Biochemist: How does a binder grip a surface where greasy side chains sit among acids and bases? That is the problem posed by this site on a phage gp6-like head-tail connector protein.

The target is: MTPELLKYCKILLRQAKTEAFDEEIKSLIDACLLDLRISGVEKLDDELIKRAVGIYVKAHFGSENPDRDGLIECYTALKIHLALSEKYGDELPHEKISGN

The starting helical minibinder is: SRALTRRKMRKTRRMMAHVRGQQRVGRRALRRVRALGDKAPDLAKKLELQLNMDSIMENLLAQFLGELQAEDAADAQ

Structural biologist: It has to cover the nonpolar parts while accommodating the charges. All structures and outcomes we discuss are computed, not measured. Each step is compared with the reference, the best design so far, and its replacements carry forward only if they improve on it.

Biochemist: Which direction does affinity move with M57K in the binder?

Structural biologist: Sharply downward, by prediction. M57, on helix 2, lies against target T76, K79 and I80. The lysine variant has no reliable pose, so repulsion from target K79 is only an inference.

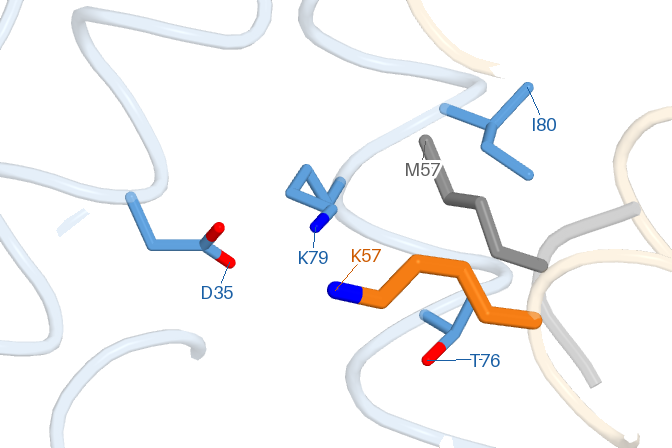
M57K is shown with the old side chain gray, the new one orange, and target D35, T76, K79 and I80 blue. In every panel, a dashed line is a polar contact in that particular model; the description keeps to bonds found in a majority of the models.

Biochemist: Is the variant with K11R and L60R a weaker or stronger partner?

Structural biologist: Much weaker, as modelled. K11, on helix 1, forms a salt bridge with target D90 and hydrogen bonds to the target backbone, while L60 covers target T76 and A77. The variant cannot be placed confidently, and either replacement could be responsible.

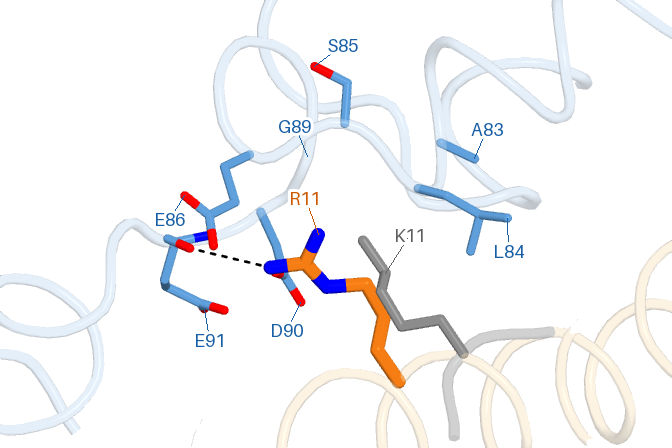
K11R is shown near target A83, L84 and D90.

Biochemist: Quick check on M57E: gain, loss, or wash?

Structural biologist: A large predicted gain, making this the reference. Glutamate keeps the contact with target T76 and forms a salt bridge with K79. That pairing seems to outweigh having target D35 nearby, and fits lysine's poor showing here.

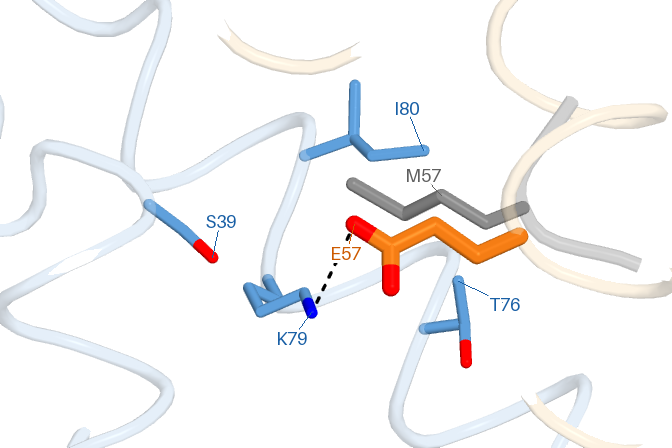
M57E is shown beside target T76, K79 and I80.

Biochemist: Which way does affinity go with K11A?

Structural biologist: Steeply downward, in the prediction. Lysine hydrogen bonds to the backbone of target A83 and D90 and pairs with the D90 carboxylate. Alanine merely grazes target L84, and the binder shifts. New contacts on helix 2 apparently cannot make up for that anchor.

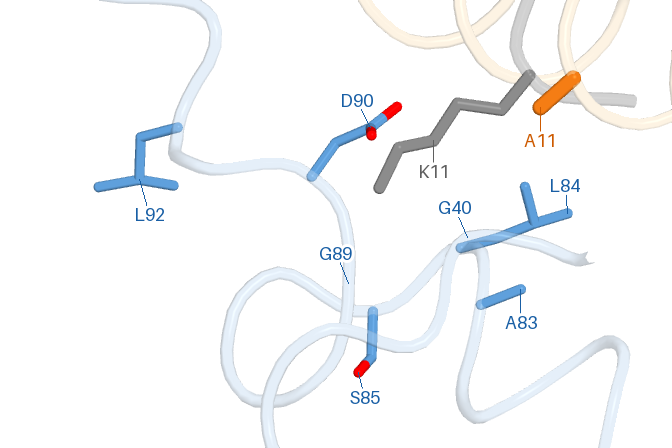
K11A is shown with target A83, L84, D90 and L92.

Biochemist: Does E57Y make a weaker or stronger partner?

Structural biologist: Neither, as computed, so E57 stays. Tyrosine gives up the salt bridge but lies against target T76, K79 and I80, while binder H18 leaves target I38. Broader packing may substitute for the charge pair.

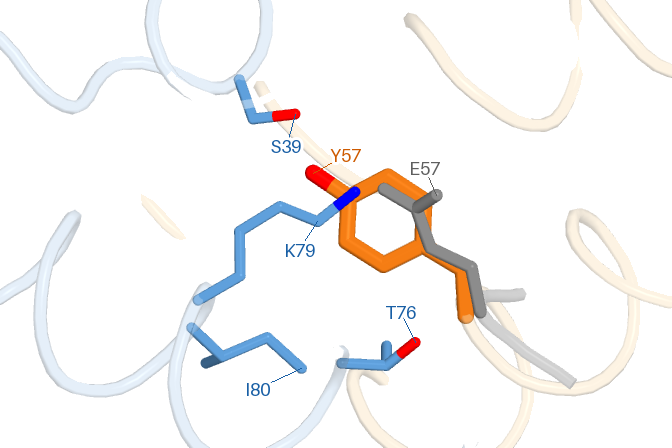
E57Y is shown beside target T76, K79 and I80.

Biochemist: N59R with F64I: gain, loss, or wash?

Structural biologist: A predicted gain, and both enter the reference. On helix 2, N59 has no steady partner, whereas arginine forms a salt bridge with target E73. Isoleucine keeps phenylalanine's contact with target I80 but drops H81. The new bridge is a plausible cause, though neither replacement is tested alone.

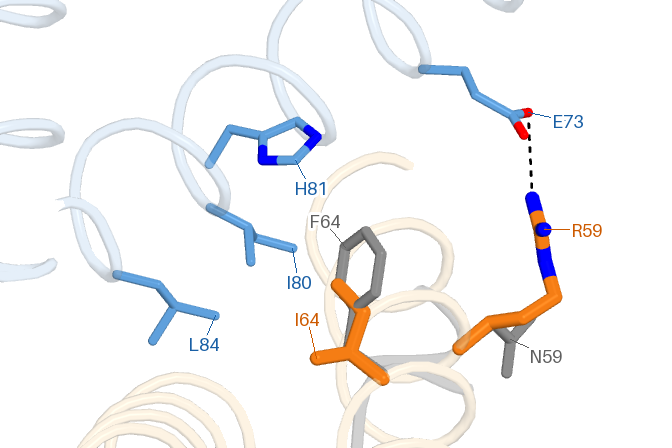
N59R and F64I are shown with target E73, I80, H81 and L84.

Biochemist: Where does affinity move with L60K?

Structural biologist: It is predicted to stay put. Lysine retains leucine's contacts with target T76 and A77, reaches I80 and pairs with E73. Its hydrocarbon stem probably stands in for leucine, with no net benefit.

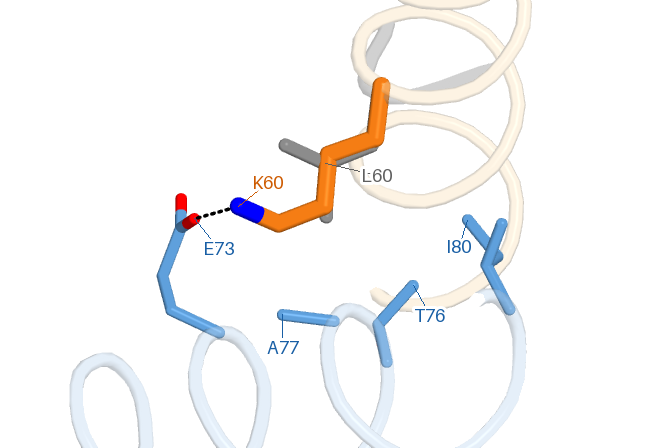
L60K is shown among target E73, T76, A77 and I80.

Biochemist: Is the N52F variant weaker or stronger?

Structural biologist: Apparently neither, in the model. This helix 2 position trades a hydrogen bond to target D69 for packing against D69 and I72. Contacts elsewhere come and go, and the changes seem to cancel.

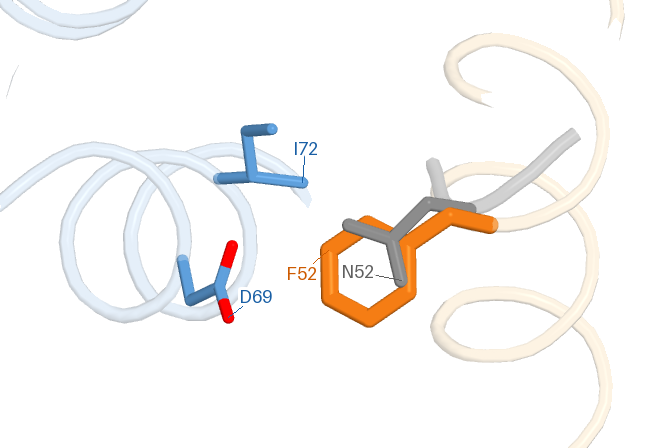
N52F is shown next to target D69 and I72.

Biochemist: And L4Y with R14K: gain, loss, or wash?

Structural biologist: A computed loss. On helix 1, tyrosine meets target E86 more fully than leucine does, but K14 loses arginine's salt bridge to target D90 and only brushes P93. Binder R7 also loses its hydrogen bond to that aspartate's backbone. A looser hold on this loop may explain it, but the two effects cannot be separated.

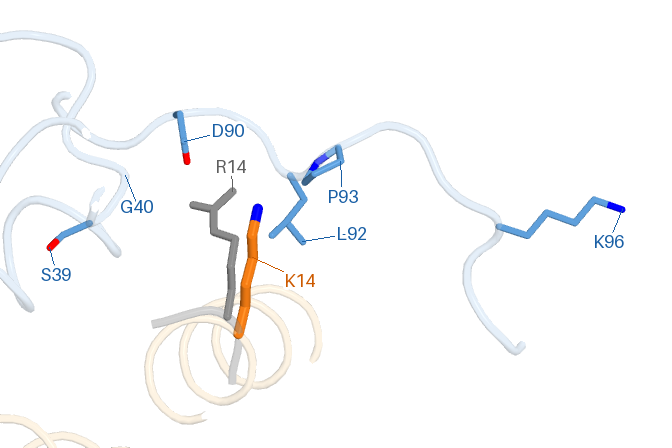
R14K is shown near target D90, L92 and P93.

Biochemist: Which direction does L61K take affinity?

Structural biologist: Far downward, by prediction. L61, on helix 2, rests on target I80, and the variant has no dependable pose. Pressing a charge against that nonpolar side chain probably strips away water without offering a partner.

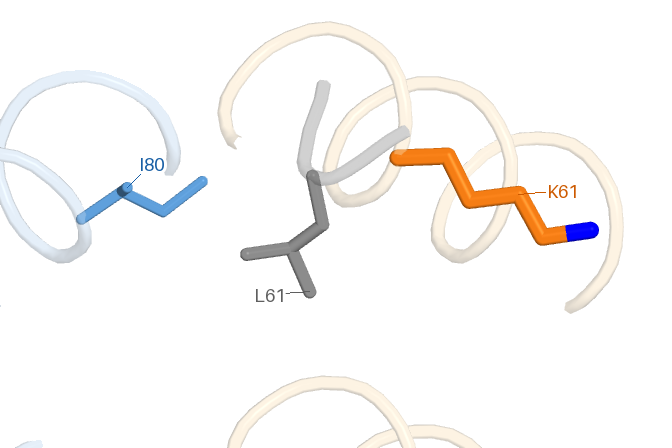
L61K, laid onto the earlier design's pose, is shown with target I80.

Biochemist: Is L49F a weaker or stronger partner?

Structural biologist: Neither is expected. L49, on helix 2, touches target R68, and phenylalanine extends to H60 and I72 as well. The contacts don't explain why the extra coverage brings nothing.

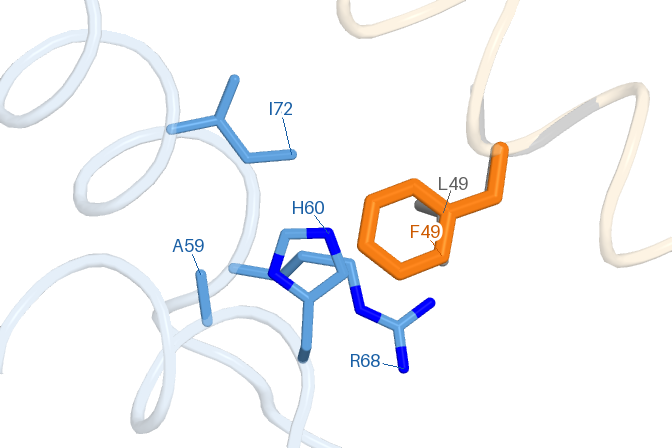
L49F is shown with target H60, R68 and I72.

Biochemist: R32E plus L49N: gain, loss, or wash?

Structural biologist: A predicted wash. Position 32, on helix 1, has no steady target contact with either charge. Asparagine at 49 hardly reaches target R68, suggesting that leucine's packing there contributes little.

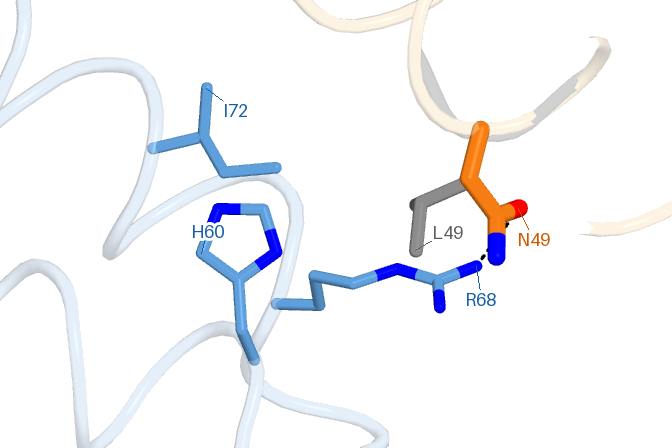
L49N is shown near target H60, R68 and I72.

Biochemist: How does affinity respond to L4K?

Structural biologist: It holds level in the model. Leucine only skims target E86, whereas lysine forms a salt bridge with it. At the interface's edge, water may compete too well for that pair to matter.

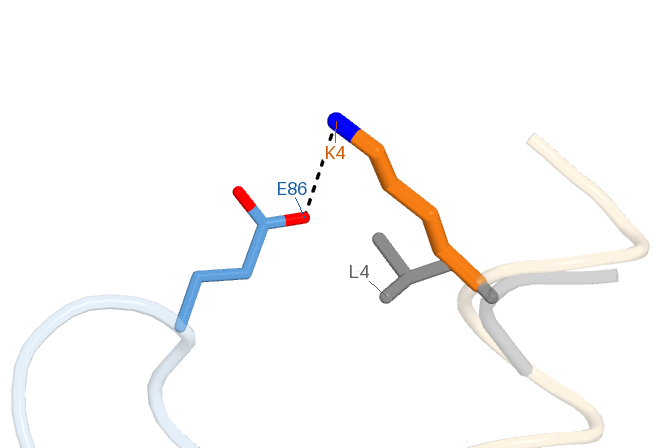
L4K is shown beside target E86.

Biochemist: Weaker or stronger with K8R?

Structural biologist: Neither, by prediction. Arginine keeps lysine's packing against target L84 and adds a hydrogen bond to its backbone, while binder R7 pairs with target E86. These too may be exposed interactions of little net value.

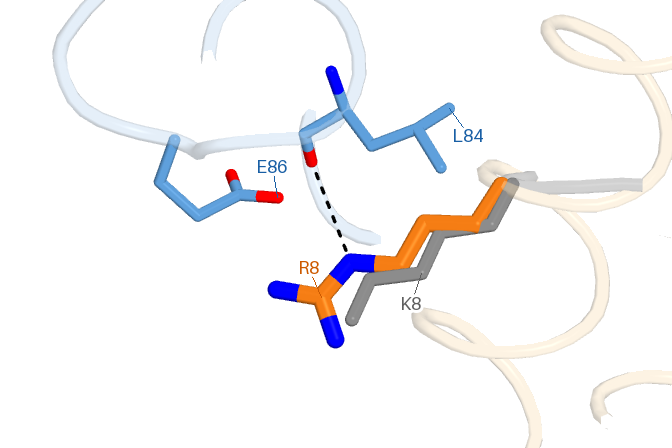
K8R is shown with target L84 and E86.

Biochemist: Quick check on L60M with D75E: gain, loss, or wash?

Structural biologist: A wash, as computed. Methionine covers target T76 and A77 as leucine does and also reaches E73, seemingly doing the same job. Binder position 75, late in helix 2, has no lasting target contact either way.

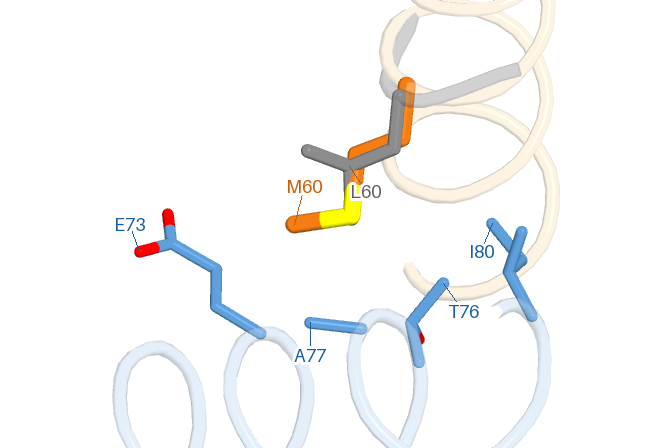
L60M is shown among target E73, T76, A77 and I80.

Biochemist: Which way does affinity move with K11Q?

Structural biologist: Downward, in the prediction. Glutamine still touches target L84 and hydrogen bonds to the S39 backbone, but lysine's bonds to target A83 and D90 disappear, including the salt bridge. Together with alanine, this suggests the site wants both reach and positive charge.

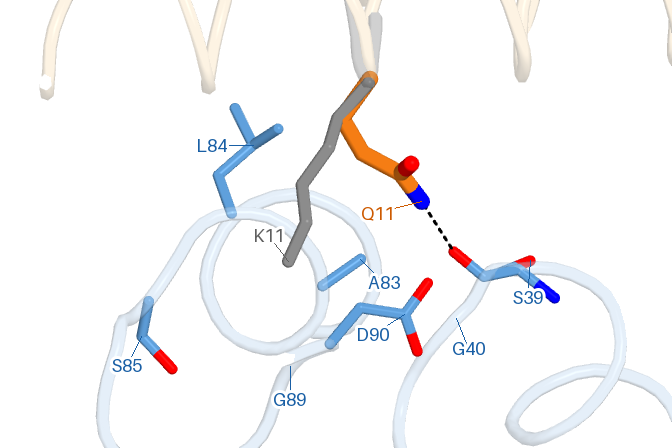
K11Q is shown with target S39, A83, L84 and D90.

Biochemist: Is the I56K variant a weaker or stronger partner?

Structural biologist: About equal, as modelled. Lysine preserves this helix 2 position's packing against target I72 and E73 and adds a salt bridge to E73. That acid already has binder R59 as a partner, perhaps limiting the reward.

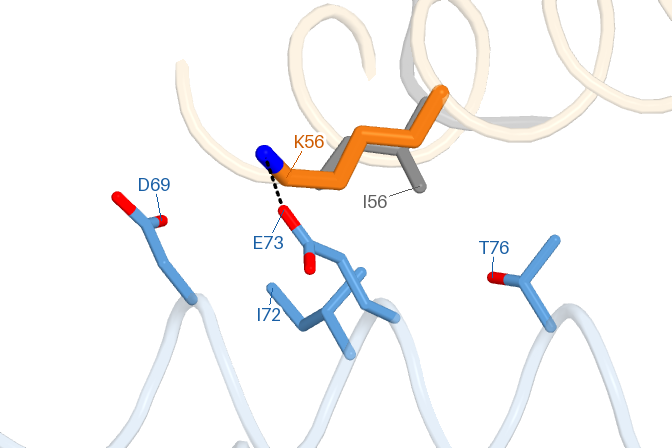
I56K is shown beside target I72 and E73.

Biochemist: M53D: gain, loss, or wash?

Structural biologist: A predicted gain, and it joins the reference. Methionine, on helix 2, nestles against target Y56, I72 and Y75. Aspartate keeps the I72 contact and forms a salt bridge with target R68, which seems to outweigh both the lost aromatic contacts and the nearby negative charge of target D69.

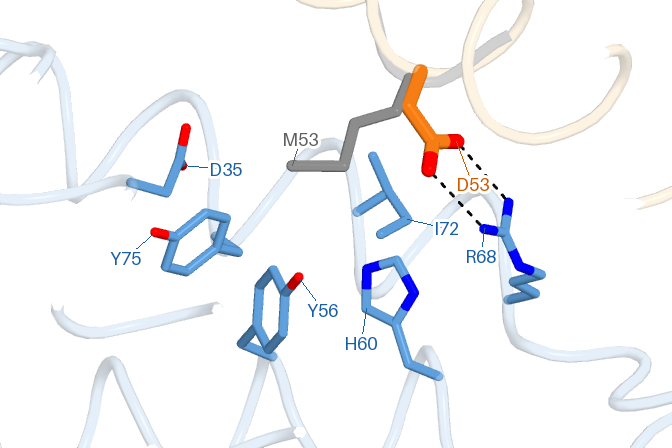
M53D is shown with target Y56, R68, I72 and Y75.

Biochemist: Which direction does affinity move with L49E?

Structural biologist: Nowhere, by prediction. Glutamate lies against target R68 as leucine does and adds a salt bridge. With binder D53 already engaging that arginine, another acid may be redundant.

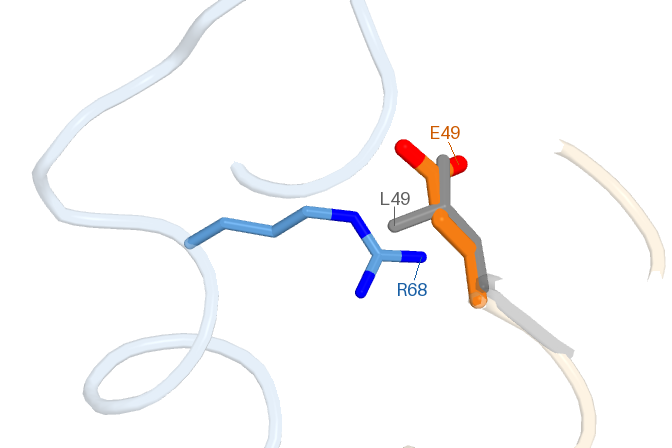
L49E is shown next to target R68.

Biochemist: Which design comes out best overall?

Structural biologist: The one carrying M53D, M57E, N59R and F64I, which is predicted to bind far better than the start.

Its sequence is: SRALTRRKMRKTRRMMAHVRGQQRVGRRALRRVRALGDKAPDLAKKLELQLNDDSIEERLLAQILGELQAEDAADAQ

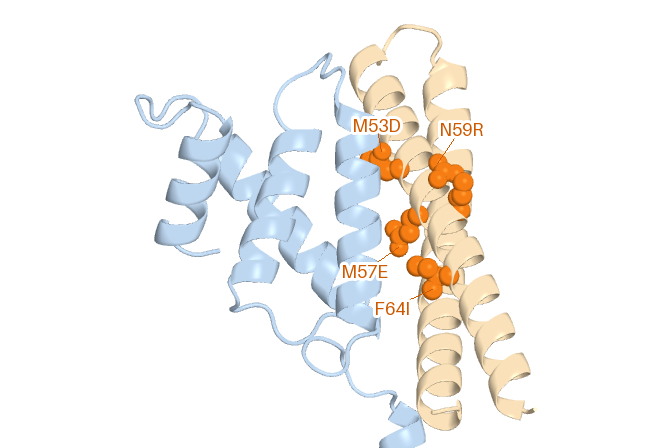
The whole final complex is shown with the target pale blue, the binder pale orange, and side chains that differ from the start as orange spheres.

Biochemist: So what does this target want from a binder?

Structural biologist: The predictions favor a nonpolar patch flanked by matched charges. On helix 1, they favor lysine at 11, reaching target A83 and D90, and probably arginine at 14 for that same aspartate. On helix 2, they favor nonpolar L61 and I64 over target I80, aspartate at 53 for target R68, and glutamate at 57 for target K79, although tyrosine serves about as well there. R59 facing target E73 is supported only in combination with I64. Positions 56 and 60 accept lysine, apparently because it preserves their packing.

The predictions argue against lysine at 57 or 61, and against trading K11 for a shorter, neutral residue. Extra contacts at binder positions 4, 8, 49 and 52 bring little expected benefit, as does giving a target charge another partner when it already has one.